The site on this Pseudomonas MaoC-like domain-containing protein posed a mixed chemical problem. Its strands and loops presented lysines, histidines and an arginine alongside aliphatic and aromatic side chains, so a nanobody had to contend with both charged and nonpolar surface. All structures and outcomes described here were computed, and none was measured in a laboratory.

Target sequence: MHRQFNETDLENWARFSADRNPVHFDTDFATANGHSGRIVHGMLAMMPLKNHLANEATECDQPREIKLHLKHAIGLNQQVSYTSAPPQRLKVSSEGKTLYSGCAKPGINPDILAVAAQARKRPILERFSAQALHEQHALLQRTIDSEVHPAVYWDAILFSIYIEDNRKTALASDVQRFLAGEGISELQPYIVYQVSHTLSLIQVQWQGLDSQDFESIHYSVTGKDLIRVNNSIFGSVVFMLYHHDQPLVAVEMGLIANLLEQQT

Starting nanobody, numbered sequentially rather than by an antibody scheme: QLQLQESGPGLVKPSETLSLTCTVSGGSIKNEYFFWGWIRQPPGKGLEWIGHIDYDGDTDYNPSLENRVTISVDTSKNQFSLKLSSVTAADTAVYYCARDIPMIPGTQHRGQGTLVTVSS

Predicted structure:
């Protein structure tokens, strides 16, 4: 399968996710940060592969873990190829260079379940009205060419919660508190890259996504293990989605906050 | 202070398997953000990327070598290794192990390198 992502694709994803990191929209900013131009959102670029594998998991009635490493940026309008090769290898590549790589395995890693179980469950309707959830589904459906699998929809919703929480809310200040603990000014600018994504499909025979289901949907979000290496701060966020207190989907995002030069 | 040390035979016979180990000190190989790789420089040529592995076993190899290359990790010994099968004189090179953060340009940390000669 071949794809490329244009400005309209990036704008549609930004409308859904609120991810307006300037590396995706400002060519000068992107080149100042070592890219040849604007780059595609990792979540957008992974979505065709996640959707394909989620449909397979449902067809085979098989719980599955999809893990991807985002090793190199994908450029705006860059042609990419998606491959799934034995034994369970995943690639997003361009002209023989691997840009993203990973693995899809049957089963669920119990470690991610244990980490997610440590966090409090919150109703999804605390974050979105039922109407807003339907509107977001329609918007995501316009962003990709195939029918959106429910797990991919909720994966995208959880990512949008992460983006909202990092807009100077209490949850979004974890990086700033870490910088203060390292003796770095809280005014230090940084850019965040997603470097990994693990989507765990726990219940592959989804029971439906109407307003009745939304009342029984909860999510949890838990901790980041922040470490510093040179000018980068590494951390992860783990989400779990529940229906009637039963796990449906787990999402782990590996993230790097790259410190930028301060302007005088 | 991270240090990477290559070890293995400096001389390998044609058709045999080149085998190298990289010992990591001053840092843990168990890190979900790093990739542990091998690169080589044949005499008079530029650097050639061989491949890399994370601590969970996710590998990616140079397509020109992938049918002869195996990279593996041993987290209990804080080591990773390279096996290159069916070697010829064209495989003579200085071999380096490295820690990569590929998404962030300019962050590779390499060992000192070891010369491996393929000769009868």
């Amino acid at each position: 399968m071949h794809r490329q992502f244009n400005e309209t694709d990036l704008e549609n994803w930004a409308r859904f996710s609120a991810d307006r990191n300037p590396v995706h929209f400002d060519t000068d900013f992107a080149t100042a940060n070592g890219h040849s131009g604007r780059i595609v959102h990792g979540m957008l670029a992974m979505m065709p592969l996640k959707n394909h594998l989620a449909n397979e998991a449902t067809e085979c009635d098989q719980p599955r873990e999809i893990k991807l490493h985002l090793k190199h940026a994908i450029g705006l309008n860059q042609q990419v190829s998606y491959t799934s090769a034995p034994p369970q290898r995943l690639k997003v590549s361009s002209e023989g260079k691997t840009l993203y790589s990973g693995c899809a395995k049957p089963g669920i890693n119990p470690d991610i379940l244990a980490v997610a179980a440590q966090a409090r469950k919150r109703p999804i309707l605390e974050r979105f009205s039922a109407q807003a959830l339907h509107e977001q589904h329609a918007l995501l459906q316009r962003t990709i060419d195939s029918e959106v699998h429910p797990a991919v929809y909720w994966d995208a919703i959880l990512f949008s919660i992460y983006i909202e929480d990092n807009r100077k809310t209490a949850l979004a200040s974890d990086v700033q508190r870490f910088l203060a603990g390292e003796g770095i000014s809280e005014l230090q600018p940084y850019i965040v890259y997603q470097v990994s994504h693990t989507l765990s499909l726990i219940q592959v025979q989804w029971q439906g996504l109407d307003s009745q289901d939304f009342e029984s949907i909860h999510y949890s979000v838990t901790g980041k293990d922040l470490i510093r290496v040179n000018n980068s701060i590494f951390g992860s966020v783990v989400f779990m989605l529940y229906h009637h207190d039963q796990p449906l989907v787990a999402v782990e995002m590996g993230l790097i906050a790259n410190l930028l030069e301060q302007q005088t | 202070q991270l240090q990477l040390q290559e070890s293995g035979p400096g001389l390998v016979k044609p058709s045999e398997t080149l085998s190298l180990t990289c010992t990591v000190s001053g840092g843990s190989i168990k890190n979900e953000y790093f990739f542990w790789g091998w690169i080589r420089q044949p005499p008079g040529k530029g650097l050639e990327w061989i491949g890399h592995i994370d601590y969970d076993g996710d590998t990616d190899y140079n397509p020109s070598l992938e049918n002869r290359v195996t990279i593996s990790v041993d987290t209990s010994k804080n080591q990773f290794s390279l096996k290159l099968s069916s070697v010829t004189a064209a495989d003579t090179a200085v071999y380096y192990c490295a820690r990569d953060i590929p998404m962030i340009p300019g962050t590779q940390h390499r060992g000192q390198g070891t010369l491996v000669t393929v000769s009868s």

The starting nanobody served as the current lead, and the first mutant, p.Asp56Gly in CDR2, left the prediction essentially unchanged. The aspartate had formed a salt bridge with target Lys67, whereas glycine made no persistent contact. That ion pair appeared dispensable in this setting, but the swap was not kept.

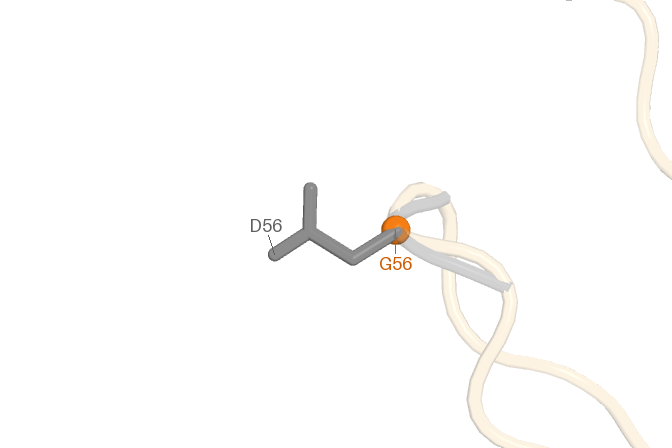
The p.Asp56Gly swap, with the old binder overlaid on the new pose, shows the old residue in gray and the new in orange; target residues, blue in close-ups, are too distant to be drawn. In every panel, a dashed line is a polar contact in that particular model; the description keeps to bonds found in a majority of the models.

The CDR3 swap p.Ile104Tyr was also neutral and was set aside. Tyrosine rested against target Ile256, as isoleucine had. Elsewhere, new contacts, including salt bridges to target Lys224 and Lys105, may have been offset by lost packing on target Val195.

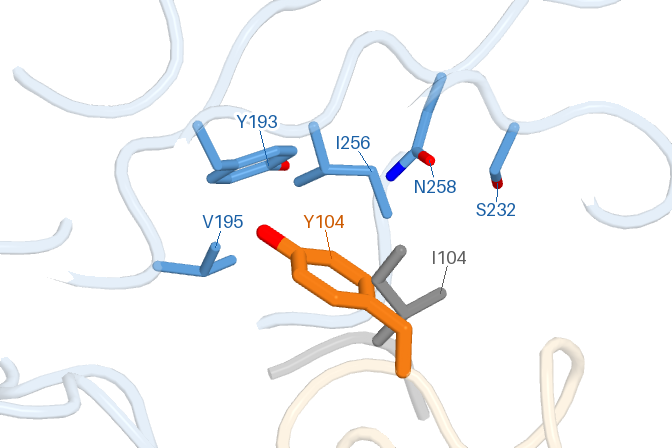
The p.Ile104Tyr swap is shown with target Tyr193, Val195, Ser232, Ile256 and Asn258.

For p.Asp60Tyr/p.Ile101Val, the calculation showed no clear preference, and the current lead stood. Binder Tyr60 still lay against target Thr98 but lacked the aspartate's hydrogen bond. Binder Ile101 had packed against target Phe234 and Ile256, while the shorter valine only grazed the latter. New polar contacts with target Lys67, His69 and Lys71 may have compensated.

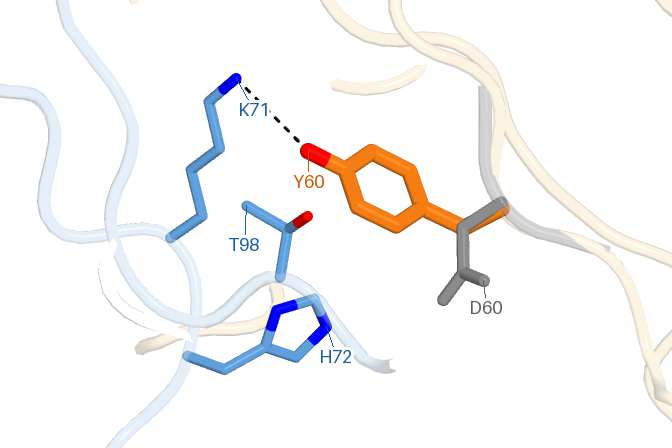
The p.Asp60Tyr swap is shown with target Lys71, His72 and Thr98, the old binder overlaid on the new pose.

The predicted effect of p.Phe35Leu/p.Met103Gly was strongly negative, and the mutant was discarded. In CDR1, Phe35 had leaned on target His69 and Lys71. In CDR3, Met103 had nestled among target Leu70, His72, Ala73, Tyr193 and Val195, with a backbone-to-backbone hydrogen bond to Lys71. The mutant could not be placed reliably on the target. Glycine plausibly removed an anchor and loosened the loop, although the two swaps were not separated.

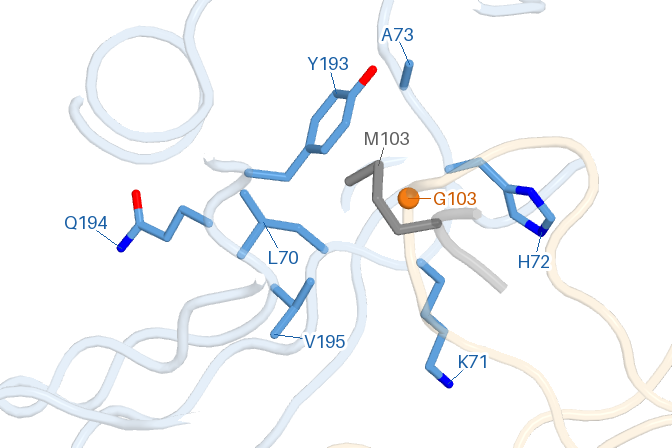
The p.Met103Gly swap is shown with target Leu70 to Ala73 and Tyr193 to Val195.

The mutant p.Asp54Tyr/p.Asp60Met/p.Ile104Val made little predicted difference and was not retained. In CDR2, Tyr54 lay against target His69 and Lys71, where aspartate had only brushed His69. Binder Met60 gave up the hydrogen bond to target Thr98 but packed along Arg89, Lys91 and Thr98. Binder residue 104 shifted from target Ile256 to Tyr193 and Asn258. The added packing may merely have balanced the removal of two carboxylates near basic residues.

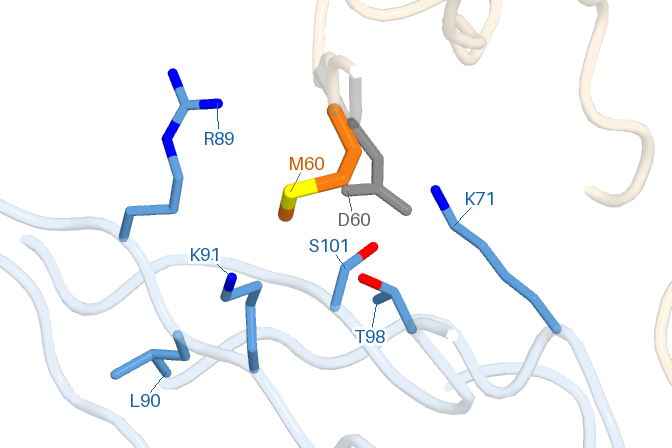
The p.Asp60Met swap is shown with target Lys71, Arg89, Leu90, Lys91, Thr98 and Ser101.

The single swap p.Met103Val was disfavored by the calculation and was dropped. Valine preserved the backbone hydrogen bond to target Lys71 but none of methionine's packing. A short, branched side chain apparently could not span the gap between the target segments around Leu70 and Val195.

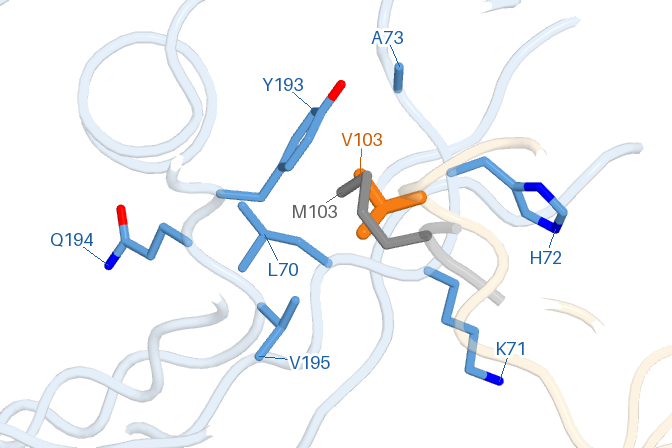
The p.Met103Val swap is shown with target Leu70 to Ala73 and Tyr193 to Val195.

Together, p.Phe34Glu/p.Asp58Ser/p.Ile104Gln were expected to hurt, and none was kept. The nanobody adopted a different pose, in which CDR1 residue 34 exchanged packing on target Val229 and Phe234 for salt bridges to Lys67 and Lys105. Binder Ser58 lacked the aspartate's hydrogen bond to target Ser101, and binder Gln104 left target Ile256 for glancing contacts with polar residues. Making two nonpolar side chains polar may have released the nanobody from the hydrophobic patch, but no single swap could be blamed.

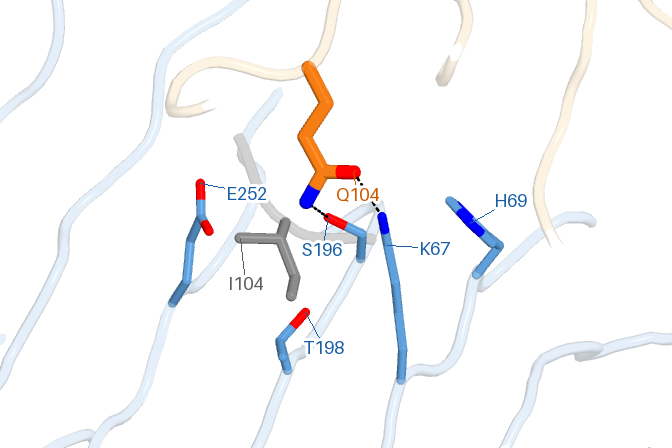
The p.Ile104Gln swap is shown with target Lys67, His69, Ser196, Thr198 and Glu252, the old binder overlaid on the new pose.

In CDR1, p.Tyr33Phe had a positive predicted effect and became the current lead. Tyrosine had rested on target Val195 and Phe234 while hydrogen bonding to the backbone of Gly235. Phenylalanine lost that bond but extended its packing to target Gly235 and Gly254, although binder Met103 drew away from target Ala73. Without the hydroxyl, the ring probably settled more closely onto the shallow surface left by the glycines.

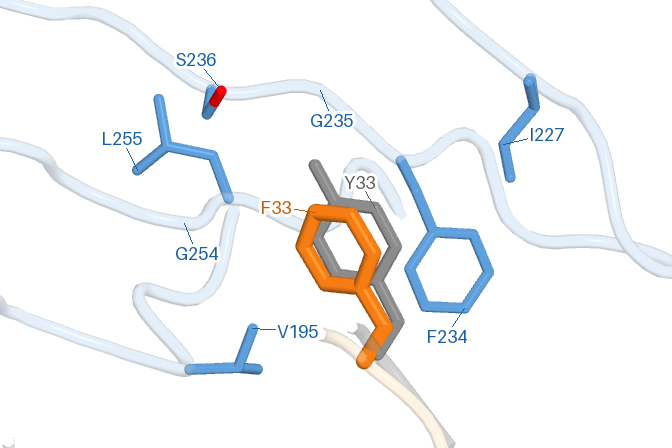
The p.Tyr33Phe swap is shown with target Val195, Ile227, Phe234, Gly235, Ser236, Gly254 and Leu255.

On this background, p.Glu32Ile/p.Tyr55Asn was disfavored and was not carried forward. Binder Glu32 had sat near the like-charged target Glu252. Isoleucine removed that pairing but only skimmed target His69 and Glu252. Binder residue 55 stayed in marginal contact with target Lys67, and binder Met103 lost packing on target Lys71. These small changes did not clearly explain the result.

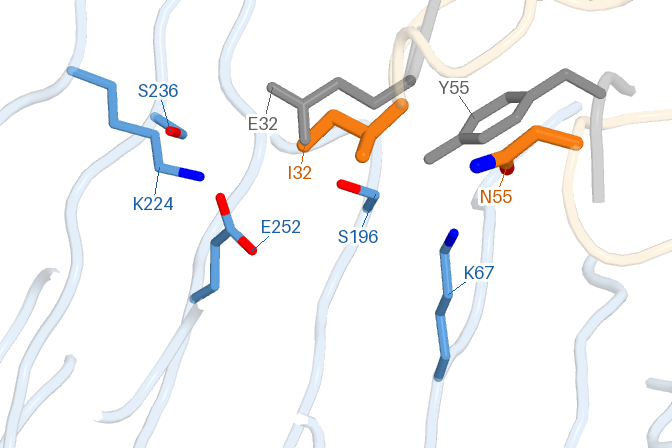
The p.Glu32Ile/p.Tyr55Asn swaps are shown with target Lys67, Ser196, Lys224, Ser236 and Glu252.

The pair p.Gly57Glu/p.Pro102Lys was expected to help, and both swaps entered the current lead. In CDR2, Glu57 just reached target Arg89, where glycine had made no lasting contact. In CDR3, proline had packed against target Lys71, whereas Lys102 ran along target His69, Leu70, Lys71 and Val195 and hydrogen bonded to His69. Binder Phe33 and Phe34 gained packing on target Ile256 and Phe234, respectively, though some packing was lost elsewhere. Lysine's long aliphatic stem and polar tip may have suited this spot despite the nearby positive charge, but its contribution was not isolated.

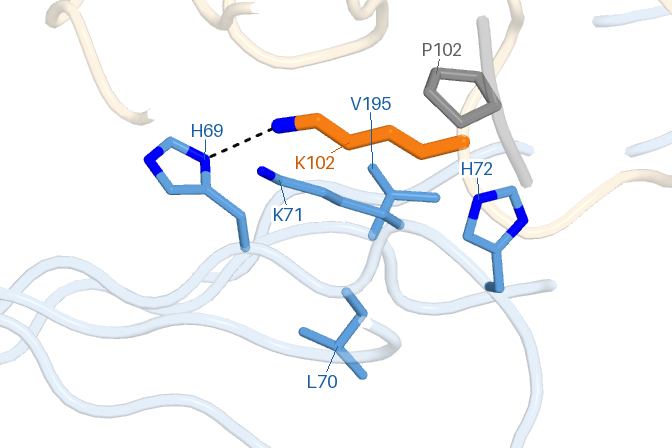
The p.Pro102Lys swap is shown with target His69, Leu70, Lys71, His72 and Val195.

With p.Glu57Asp the prediction hardly moved, so glutamate stayed. The shorter side chain lost the faint contact with target Arg89, which suggested that this contact contributed little.

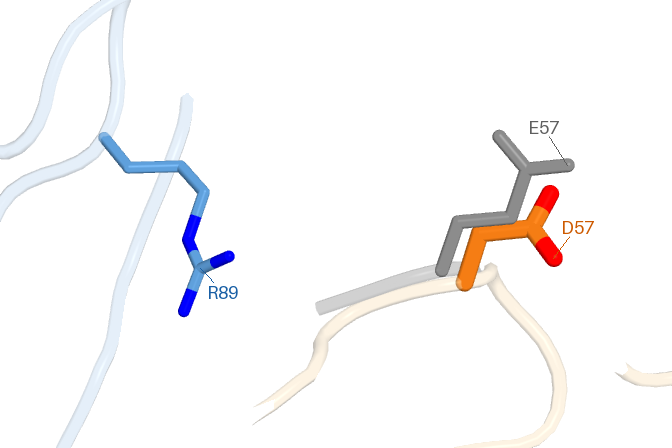
The p.Glu57Asp swap is shown with target Arg89.

The mutant p.Asn31Ser/p.Phe35Leu/p.Tyr55Asp was favored by the calculation and replaced the current lead. Binder residue 31 had no persistent target contact in either form. Binder Leu35 kept phenylalanine's packing on target Lys71, hinting that the earlier loss of a reliable pose owed more to glycine at binder position 103. Binder Asp55 turned a hydrogen bond with target Lys67 into a salt bridge. Binder Asp58 and Asp60 gained salt bridges to target Lys91 and Lys71, respectively, while CDR2 packing around target His69 and Lys71 was rearranged and partly lost. Closer charge matching was a plausible cause, although the swaps were assessed only as a group.

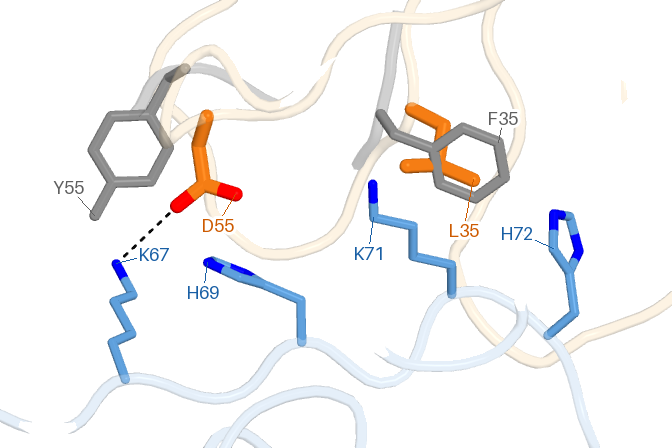
The p.Phe35Leu/p.Tyr55Asp swaps are shown with target Lys67, His69, Lys71 and His72.

For p.Arg99Leu in CDR3, the predicted effect was negative, and arginine was retained. It had only brushed target Val229 and Asn230, and leucine made no stable contact. Contacts shifted elsewhere, with some gained but with binder Asp56 and Asp58 losing salt bridges to target Lys105 and Lys91. The arginine may therefore have acted indirectly, by positioning the loops.

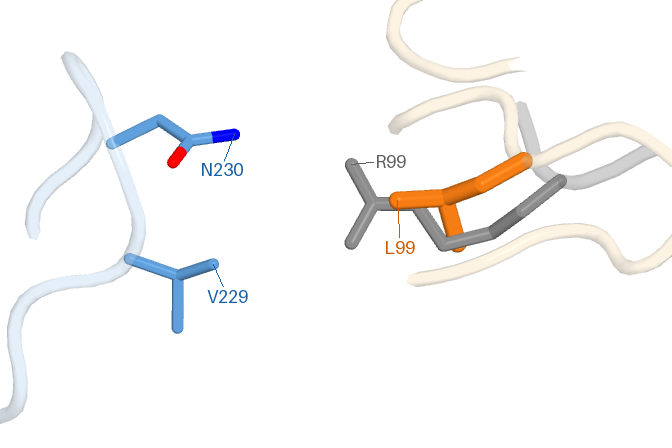
The p.Arg99Leu swap is shown with target Val229 and Asn230.

Tested alone, p.Glu32Ile was neutral and was not adopted. Glutamate had hydrogen bonded to target Ser196 while lying near Glu252, whereas isoleucine only grazed target Val195, Ser196, Ser236 and Gly254. Relief of repulsion and loss of the hydrogen bond may have cancelled.

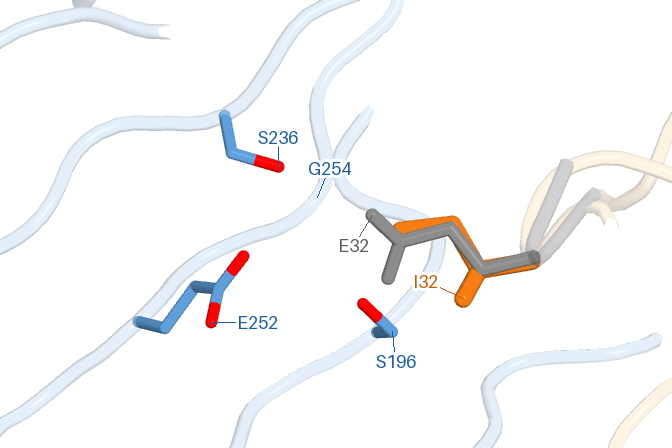
The p.Glu32Ile swap is shown with target Ser196, Ser236, Glu252 and Gly254.

The best design overall carried p.Asn31Ser/p.Tyr33Phe/p.Phe35Leu/p.Tyr55Asp/p.Gly57Glu/p.Pro102Lys. The calculation strongly favored it over the starting nanobody and modelled its interface with confidence.

Final nanobody: QLQLQESGPGLVKPSETLSLTCTVSGGSIKSEFFLWGWIRQPPGKGLEWIGHIDDDEDTDYNPSLENRVTISVDTSKNQFSLKLSSVTAADTAVYYCARDIKMIPGTQHRGQGTLVTVSS

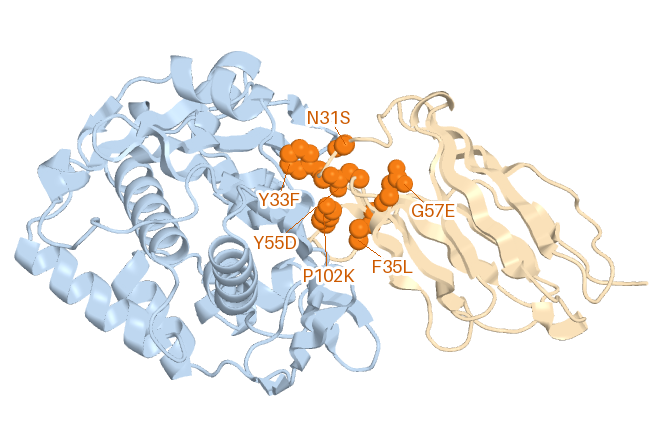
The final complex is shown with the target in pale blue, the binder in pale orange and the side chains that differ from the start as orange spheres.

Overall, the predictions favored a binder that met the target's hydrophobic patch with CDR1 and CDR3 and its basic surface with an acidic CDR2. Binder position 103 called for a long, flexible nonpolar side chain, with methionine lying between target Leu70 and Val195. Position 33 did better with an aromatic ring lacking a hydroxyl, set against target Gly235 and Gly254. Binder Phe34, Ile101 and Ile104 supplied nonpolar cover for target Phe234 and Ile256, and lysine at binder position 102 belonged to a favored pair. Aspartates at binder positions 54, 55, 56, 58 and 60 collectively engaged target Lys67, Lys71, Arg89, Lys91 and Lys105, though several had been replaceable in the starting nanobody. The predictions argued against shortening binder Met103, replacing binder Arg99 with leucine, or making binder positions 34 and 104 polar while also removing Asp58.